# Side-chain swaps in a minibinder against peptide deformylase

The target is bacterial peptide deformylase.

Target sequence: MNDLELIIYPHPVLRRKSEEVKKMDEVKDILNRMWEVMYTYKGIGLAAPQVGINKRVMIMDVEDKKICLINPYIIEKEGEVTEEEGCLSLPNIFISVPRAQEIVVEGWDAEGKKVKLKMVDLMARVVQHEVDHLEGVLIIDYASPSQRIKLEKILKTRREK

Starting binder sequence: RPEPGFGFLEYAAEHPDEAIAEFREQLRQSGLSEEEQAEMLEDFKGAVERQVARRAARLARRQ

Computed backbone of the complex, before any changes:
Amino acid sequence: MNDLELIIYPHPVLRRKSEEVKKMDEVKDILNRMWEVMYTYKGIGLAAPQVGINKRVMIMDVEDKKICLINPYIIEKEGEVTEEEGCLSLPNIFISVPRAQEIVVEGWDAEGKKVKLKMVDLMARVVQHEVDHLEGVLIIDYASPSQRIKLEKILKTRREK
Amino acid sequence: RPEPGFGFLEYAAEHPDEAIAEFREQLRQSGLSEEEQAEMLEDFKGAVERQVARRAARLARRQ
Repeated sequence: MNDLELIIYPHPVLRRKSEEVKKMDEVKDILNRMWEVMYTYKGIGLAAPQVGINKRVMIMDVEDKKICLINPYIIEKEGEVTEEEGCLSLPNIFISVPRAQEIVVEGWDAEGKKVKLKMVDLMARVVQHEVDHLEGVLIIDYASPSQRIKLEKILKTRREK
Repeated sequence: RPEPGFGFLEYAAEHPDEAIAEFREQLRQSGLSEEEQAEMLEDFKGAVERQVARRAARLARRQ
């Protein structure tokens, strides 16, 4: 519990499809640790697989708007914008990723209240990024084959063996 | 006081010189050739410039 760590690619938990949360009381400790990890590593979004937890939970803090979504599902998408993204689980790399410019997402908040949110621009991009994590999708999946080879070298090279 | 960013790239747009230095050091440790390192560094610098421009455009649209 006190030792939740940031999970780094290519750890297989990042590729699992996250299980839905069945009871809200199971998420409180998860959320406390996710917020701690996200701020420690200076992220603006985090999904539970990134702390080794196979649950459909995400958080974000974009321009001081803190949002928690439990069992999120994107039900509408509009437009398309391609921008570079980073990921805490893929340190020191970034990839151009096409995302919908506007979305509508449904889910539950940290108190178990059902929510339906329209989001645009950076907010929409972050939600789509974190929901991808819950589906086992990572931004490296959007890289071209040649770029992915170089990125894999960056991600795998370590001073220790 | 630094604000929360969009991962490494958002930080890089706010503090480009520091981010470039950090990325250059990571490239030195990567095992990539010098040519590949230079190419990746130029790509990173371009991404930072694009991120700065995108943030400015978003702020202008809110007017």

All structures and binding effects described here are computed predictions, and none has been measured.

## 1. Arg58Tyr

Q: What does Arg58Tyr, in the binder's third helix, do to the starting design?

A: The calculation disfavors it. Arg58 has no steady target contact here, and the mutant cannot be placed reliably on the target, so contacts do not explain the loss. The starting design remains the current lead.

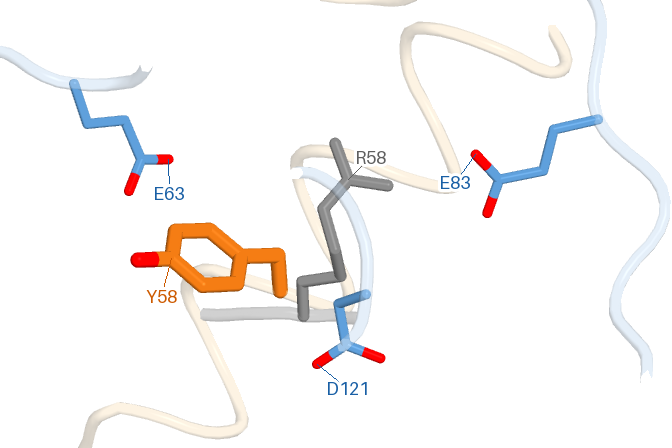
Arg58Tyr is laid onto the earlier pose near target Glu63, Glu83 and Asp121, with the old side chain gray, the new one orange and target residues blue. The close-ups each come from a single predicted structure, whose polar contacts are dashed; a bond that most other predictions lack is treated as absent in the text.

## 2. Arg62Ser

Q: How does Arg62Ser, at the end of the same helix, fare?

A: It is neither favored nor disfavored, and the current lead stays. Arg62 forms a salt bridge with target Glu63, while the short, neutral serine finds no lasting partner. That charge pair seems to add little.

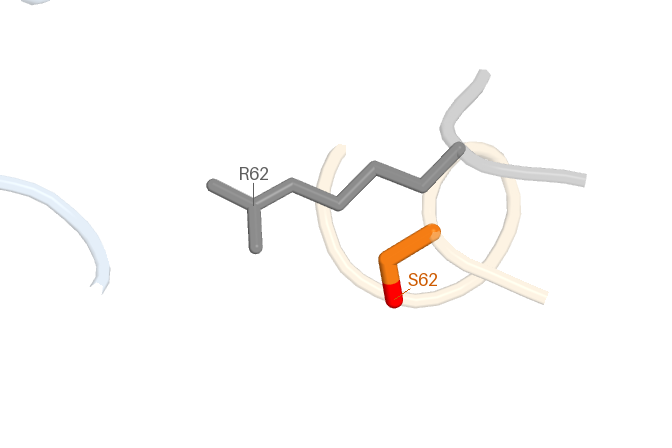
Arg62Ser is shown with no target residue near enough to draw.

## 3. Phe6Tyr

Q: What happens when Phe6Tyr adds a hydroxyl in the binder's first helix?

A: The calculation has no real preference, so Phe6 stays. Both rings lie against target Ile44, Glu85 and Val126. Tyrosine also reaches target Gly86, and binder Phe23 meets target Asn92. The site appears to tolerate the hydroxyl without rewarding it.

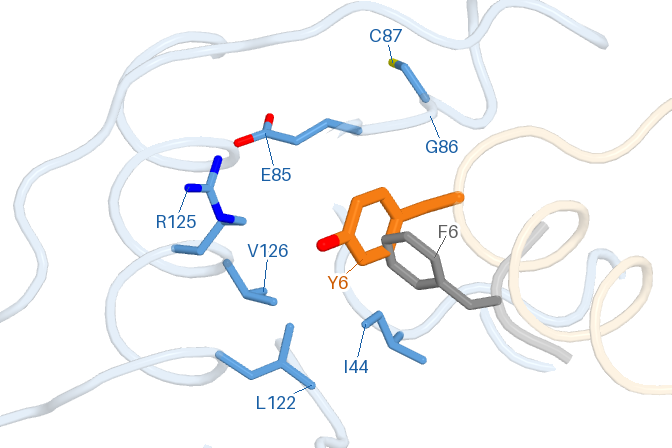
Phe6Tyr is shown among target Ile44, Glu85, Gly86 and Val126.

## 4. Pro2Gln/Ala47Met

Q: What comes of Pro2Gln/Ala47Met, in the binder's opening loop and third helix?

A: This mutant is favored by the calculation and becomes the current lead. Gln2 touches target Lys42, where proline had no steady partner. Met47 rests on target Glu84 and Phe94 as alanine did, perhaps covering them more fully.

The pose also shifts. Binder Glu10 meets target Leu122, and binder Phe23 meets target Asn92 and Phe94. Binder Phe8 leaves Asn92, while binder Ser30 and Leu32 leave target Ile154. Neither swap can be credited alone.

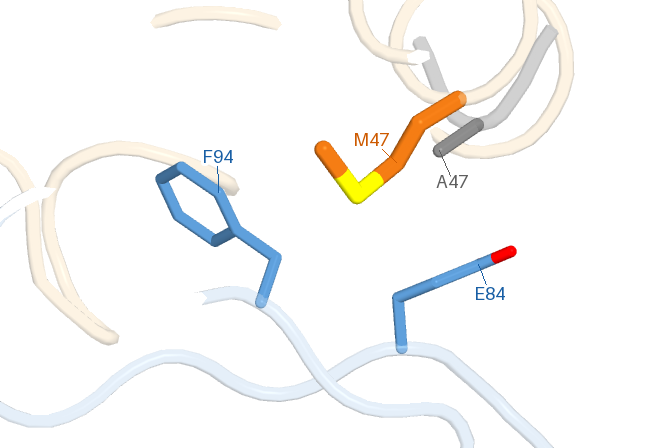
Ala47Met is shown beside target Glu84 and Phe94.

## 5. Ala12Met

Q: How does the binder's first helix take Ala12Met?

A: The swap is strongly disfavored. Ala12 makes no consistent target contact, and the mutant's placement is uncertain. A long side chain may disturb the binder's own packing, but the contacts cannot settle this.

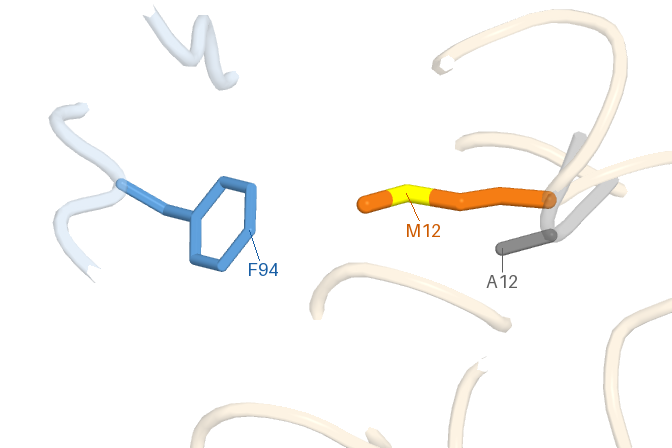
Ala12Met is laid onto the earlier pose near target Phe94.

## 6. Gln2Pro/Phe23Gln/Met47Ile

Q: What follows from Gln2Pro/Phe23Gln/Met47Ile, which restores the loop proline and alters the second and third helices?

A: The calculation favors the combination, making it the current lead. Pro2 gives up the contact with target Lys42. Gln23 only grazes target Asn92 and Phe94, where phenylalanine packed, and binder Phe8 now reaches Phe94. Ile47 keeps methionine's partners, target Glu84 and Phe94. Its compact, branched shape may suit that surface, though the three effects cannot be separated.

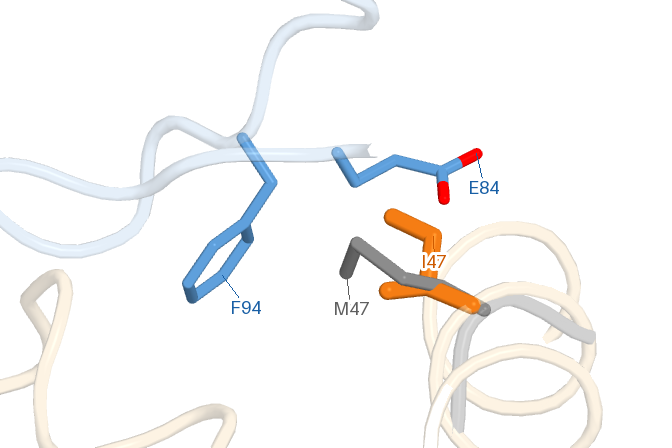
Met47Ile is shown against target Glu84 and Phe94.

## 7. Gly5Met

Q: What if Gly5Met adds a side chain to the binder's opening loop?

A: It is disfavored by the calculation. Gly5 skims target Gly86, Cys87, Leu88 and Phe94. Methionine packs against Leu88, but the current lead's salt bridge from binder Arg58 to target Glu63 disappears. Bulk here may nudge the binder out of position.

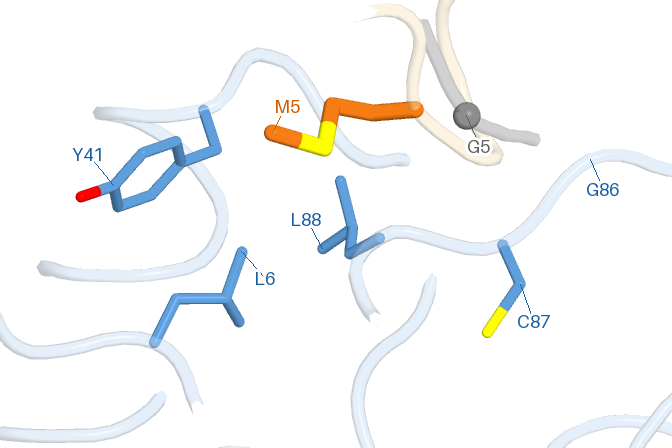
Gly5Met is shown near target Tyr41, Gly86, Cys87 and Leu88.

## 8. Glu3Val/Phe8Arg/Arg61Glu

Q: How does Glu3Val/Phe8Arg/Arg61Glu, changing charges in the opening loop and the first and third helices, compare?

A: The calculation disfavors this mutant. Val3 keeps the contact with target Tyr41 and adds target Leu88 and Pro91. Arg8 trades ring packing against target Phe94 for a hydrogen bond to target Asn92. Reversing the charge at binder position 61 removes a salt bridge to target Asp121, and binder Asp43 loses another to target Lys150. These losses plausibly outweigh the gains, but no single swap can be blamed.

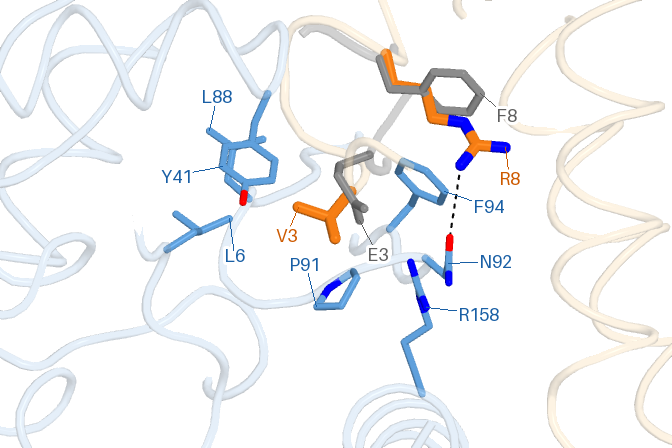
Glu3Val and Phe8Arg are shown with target Tyr41, Leu88, Pro91, Asn92 and Phe94.

## 9. Phe6Tyr/Leu32Val/Glu36Pro

Q: What is the effect of Phe6Tyr/Leu32Val/Glu36Pro?

A: Together, the swaps are disfavored. Tyr6 keeps target Ile44 and His129 and gains Gly86, but leaves Glu85, Arg125 and Val126. Val32, in the loop before the third helix, loses target Lys153 and only brushes Thr157. Pro36, within that helix, loses both packing and a salt bridge with Lys153. Binder Glu3, Pro4 and Ser30 also lose contacts.

Phe6Tyr alone makes little difference in the starting design, which suggests, without proving, that the cost lies around Lys153.

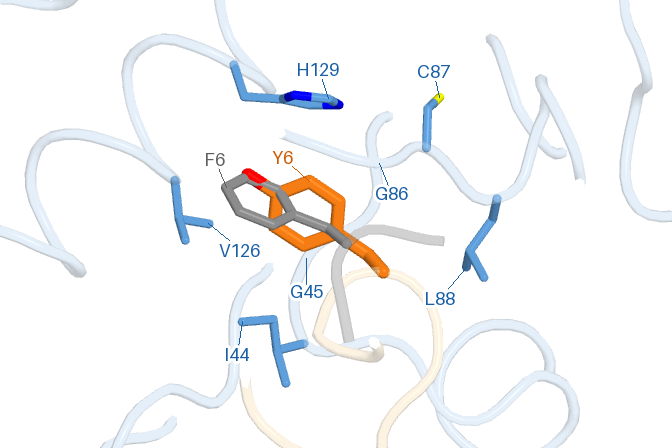
Phe6Tyr is shown with target Ile44, Gly86, Val126 and His129.

## 10. Glu36Asp

Q: What does shortening the binder's acidic side chain with Glu36Asp do?

A: The calculation favors it, and Asp36 joins the current lead. Both acids pack against target Lys153 and form a salt bridge with it, so the contacts do not explain the gain. Possibly the shorter chain gives up less freedom in making the same pair.

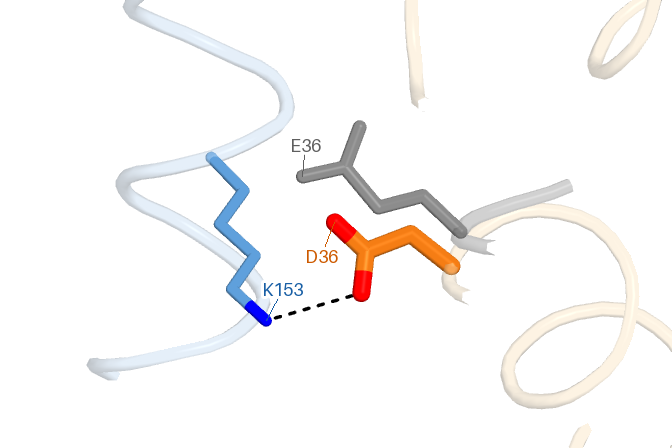
Glu36Asp is shown next to target Lys153.

## 11. Phe8Val

Q: Where does Phe8Val, in the first helix, leave the design?

A: It comes out disfavored. Phe8 leans on target Phe94, whereas valine makes only glancing contact with target Lys42. Binder Glu3 loses a backbone hydrogen bond to target Tyr41, and binder Phe6 leaves target Arg125, although binder Glu39 gains packing on target Lys150. Valine, smaller and less suited to helices, may support this region less well.

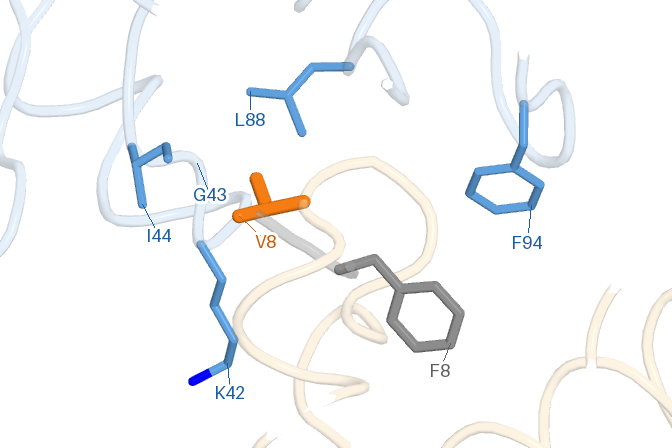
Phe8Val is shown near target Lys42, Ile44, Leu88 and Phe94.

## 12. Pro4Leu

Q: How does the opening loop respond to Pro4Leu?

A: This swap is favored by the calculation and enters the current lead. Pro4 sits against target Pro91 and Asn92. Leucine leaves Pro91, keeps Asn92 and adds a backbone-to-backbone hydrogen bond with it. Unlike proline, leucine has a backbone NH and a less restricted backbone, either of which may enable that bond.

Binder Pro2 also moves from target Lys42 to Leu6 and Tyr41, and binder Glu39 packs against target Lys150. Binder Glu3 loses its backbone bond to Tyr41, and binder Phe8 leaves target Phe94.

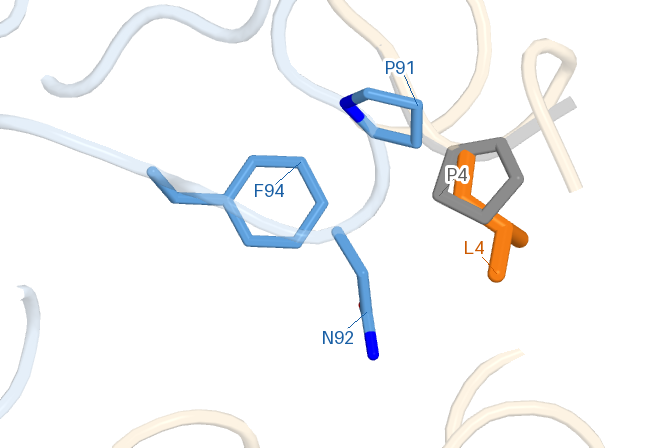
Pro4Leu is shown beside target Pro91, Asn92 and Phe94.

## 13. Leu9Ile

Q: Does moving a side-chain branch with Leu9Ile matter in the first helix?

A: Yes, the calculation disfavors it. Both isomers touch target Glu84, Glu85 and Phe94, so the local contacts offer no explanation. Elsewhere, binder Pro2 leaves target Leu6 and Tyr41 while binder Ile47 gains Phe94, hinting that branching near the backbone changes how the binder sits.

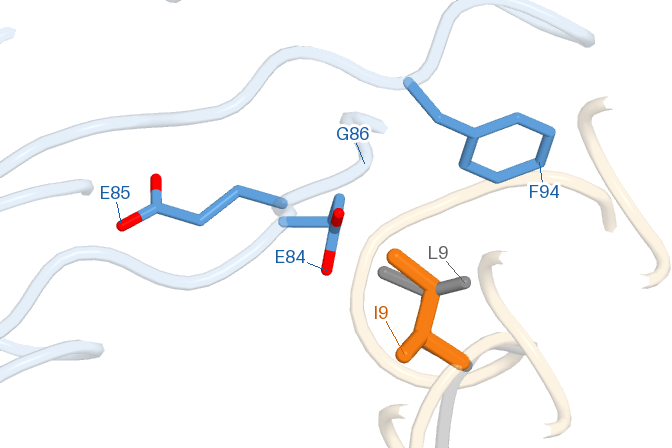
Leu9Ile is shown against target Glu84, Glu85 and Phe94.

## 14. Leu9Gln

Q: What about a polar residue at that position, Leu9Gln?

A: The calculation disfavors it heavily. Glutamine loses target Phe94 and scarcely reaches Glu84 and Glu85. Binder Glu10 leaves target Leu122 and approaches the like-charged target Glu63, and binder Pro2 again loses its partners. New contacts from binder Gln26 and Ile47 do not compensate. Position 9 seems to need both leucine's shape and its nonpolar surface.

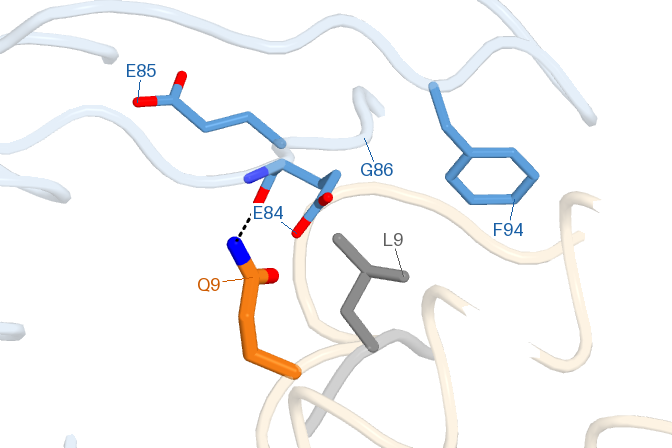
Leu9Gln is shown with target Glu84, Glu85 and Phe94.

## 15. Leu32Phe

Q: What results from Leu32Phe, in the loop between the second and third helices?

A: The mutant is disfavored by a wide margin. Leucine packs against target Lys153 and Thr157; phenylalanine keeps Thr157 but exchanges Lys153 for Ile154. Binder Glu39 and Pro2 lose packing, while binder Ile47 gains target Phe94. The ring may be too bulky to sit as leucine does along this target helix.

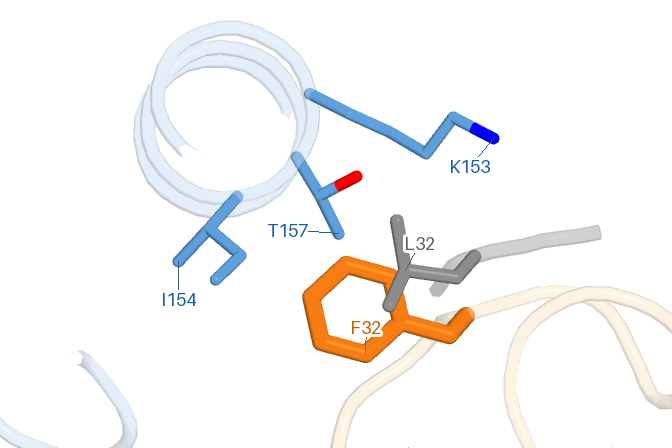
Leu32Phe is shown beside target Lys153, Ile154 and Thr157.

## 16. Gly5Tyr

Q: How does Gly5Tyr, placing a ring in the opening loop, turn out?

A: It is strongly disfavored by the calculation. Tyrosine replaces glycine's light touch with packing against target Cys87, Leu88 and Pro91, and binder Ile47 gains target Phe94. However, binder Leu4 loses its backbone bond to target Asn92, and binder Pro2 leaves target Leu6. Together with Gly5Met, this suggests that the loop needs glycine's small size or flexibility.

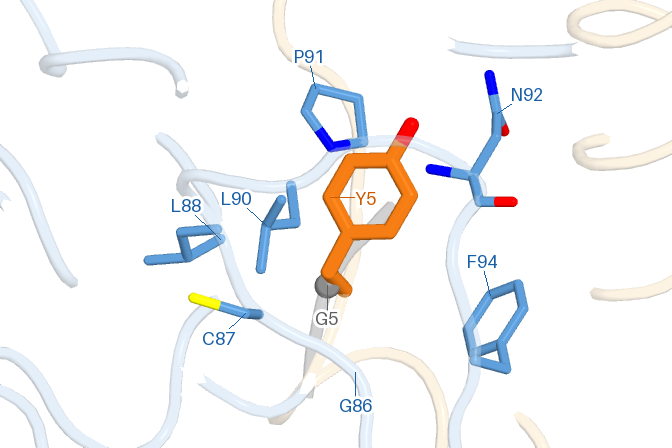
Gly5Tyr is shown among target Cys87, Leu88, Pro91 and Asn92.

## What this target wants from a binder

The best design is mutant 12, which carries Pro4Leu/Phe23Gln/Glu36Asp/Ala47Ile relative to the start. The calculation strongly favors it over the starting design, and its interface is predicted with confidence.

Final sequence: RPELGFGFLEYAAEHPDEAIAEQREQLRQSGLSEEDQAEMLEDFKGIVERQVARRAARLARRQ

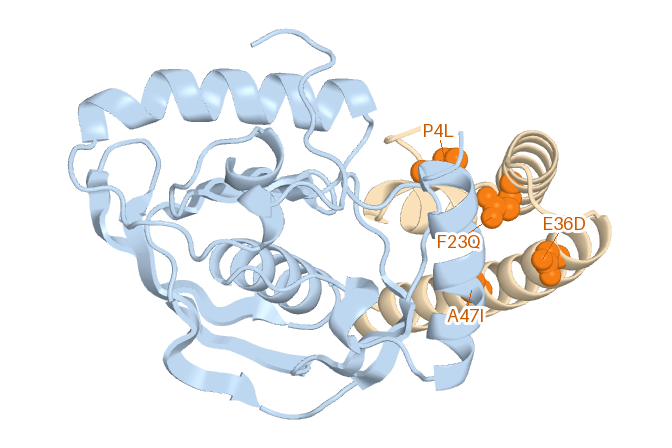
The final complex is shown with the target pale blue, the binder pale orange and side chains that differ from the start as orange spheres.

The predictions favor nonpolar side chains at the center of the interface. Binder Phe6 lies against target Ile44, Val126 and His129, and binder Leu9 covers target Glu84, Glu85 and Phe94, with binder Phe44 and Ile47 on the same patch. Phenylalanine is preferred to valine at binder position 8. The opening loop does best with Gly5 and with Leu4, whose backbone bonds to target Asn92. Binder Gln23 also hydrogen-bonds to Asn92, though it is never tested alone.

Around this center, the favored design matches charges. Binder Asp36, Glu39 and Asp43 pair with target Lys153 and Lys150, with binder Leu32 packed alongside. Binder Arg50, Arg54, Arg58 and Arg61 pair with target Glu84, Glu63 and Asp121.

The predictions weigh against bulk at binder positions 5 and 12, isoleucine or glutamine at 9, and phenylalanine at 32. Extra contact at a swapped residue is not enough to improve predicted binding, since it can come with losses elsewhere.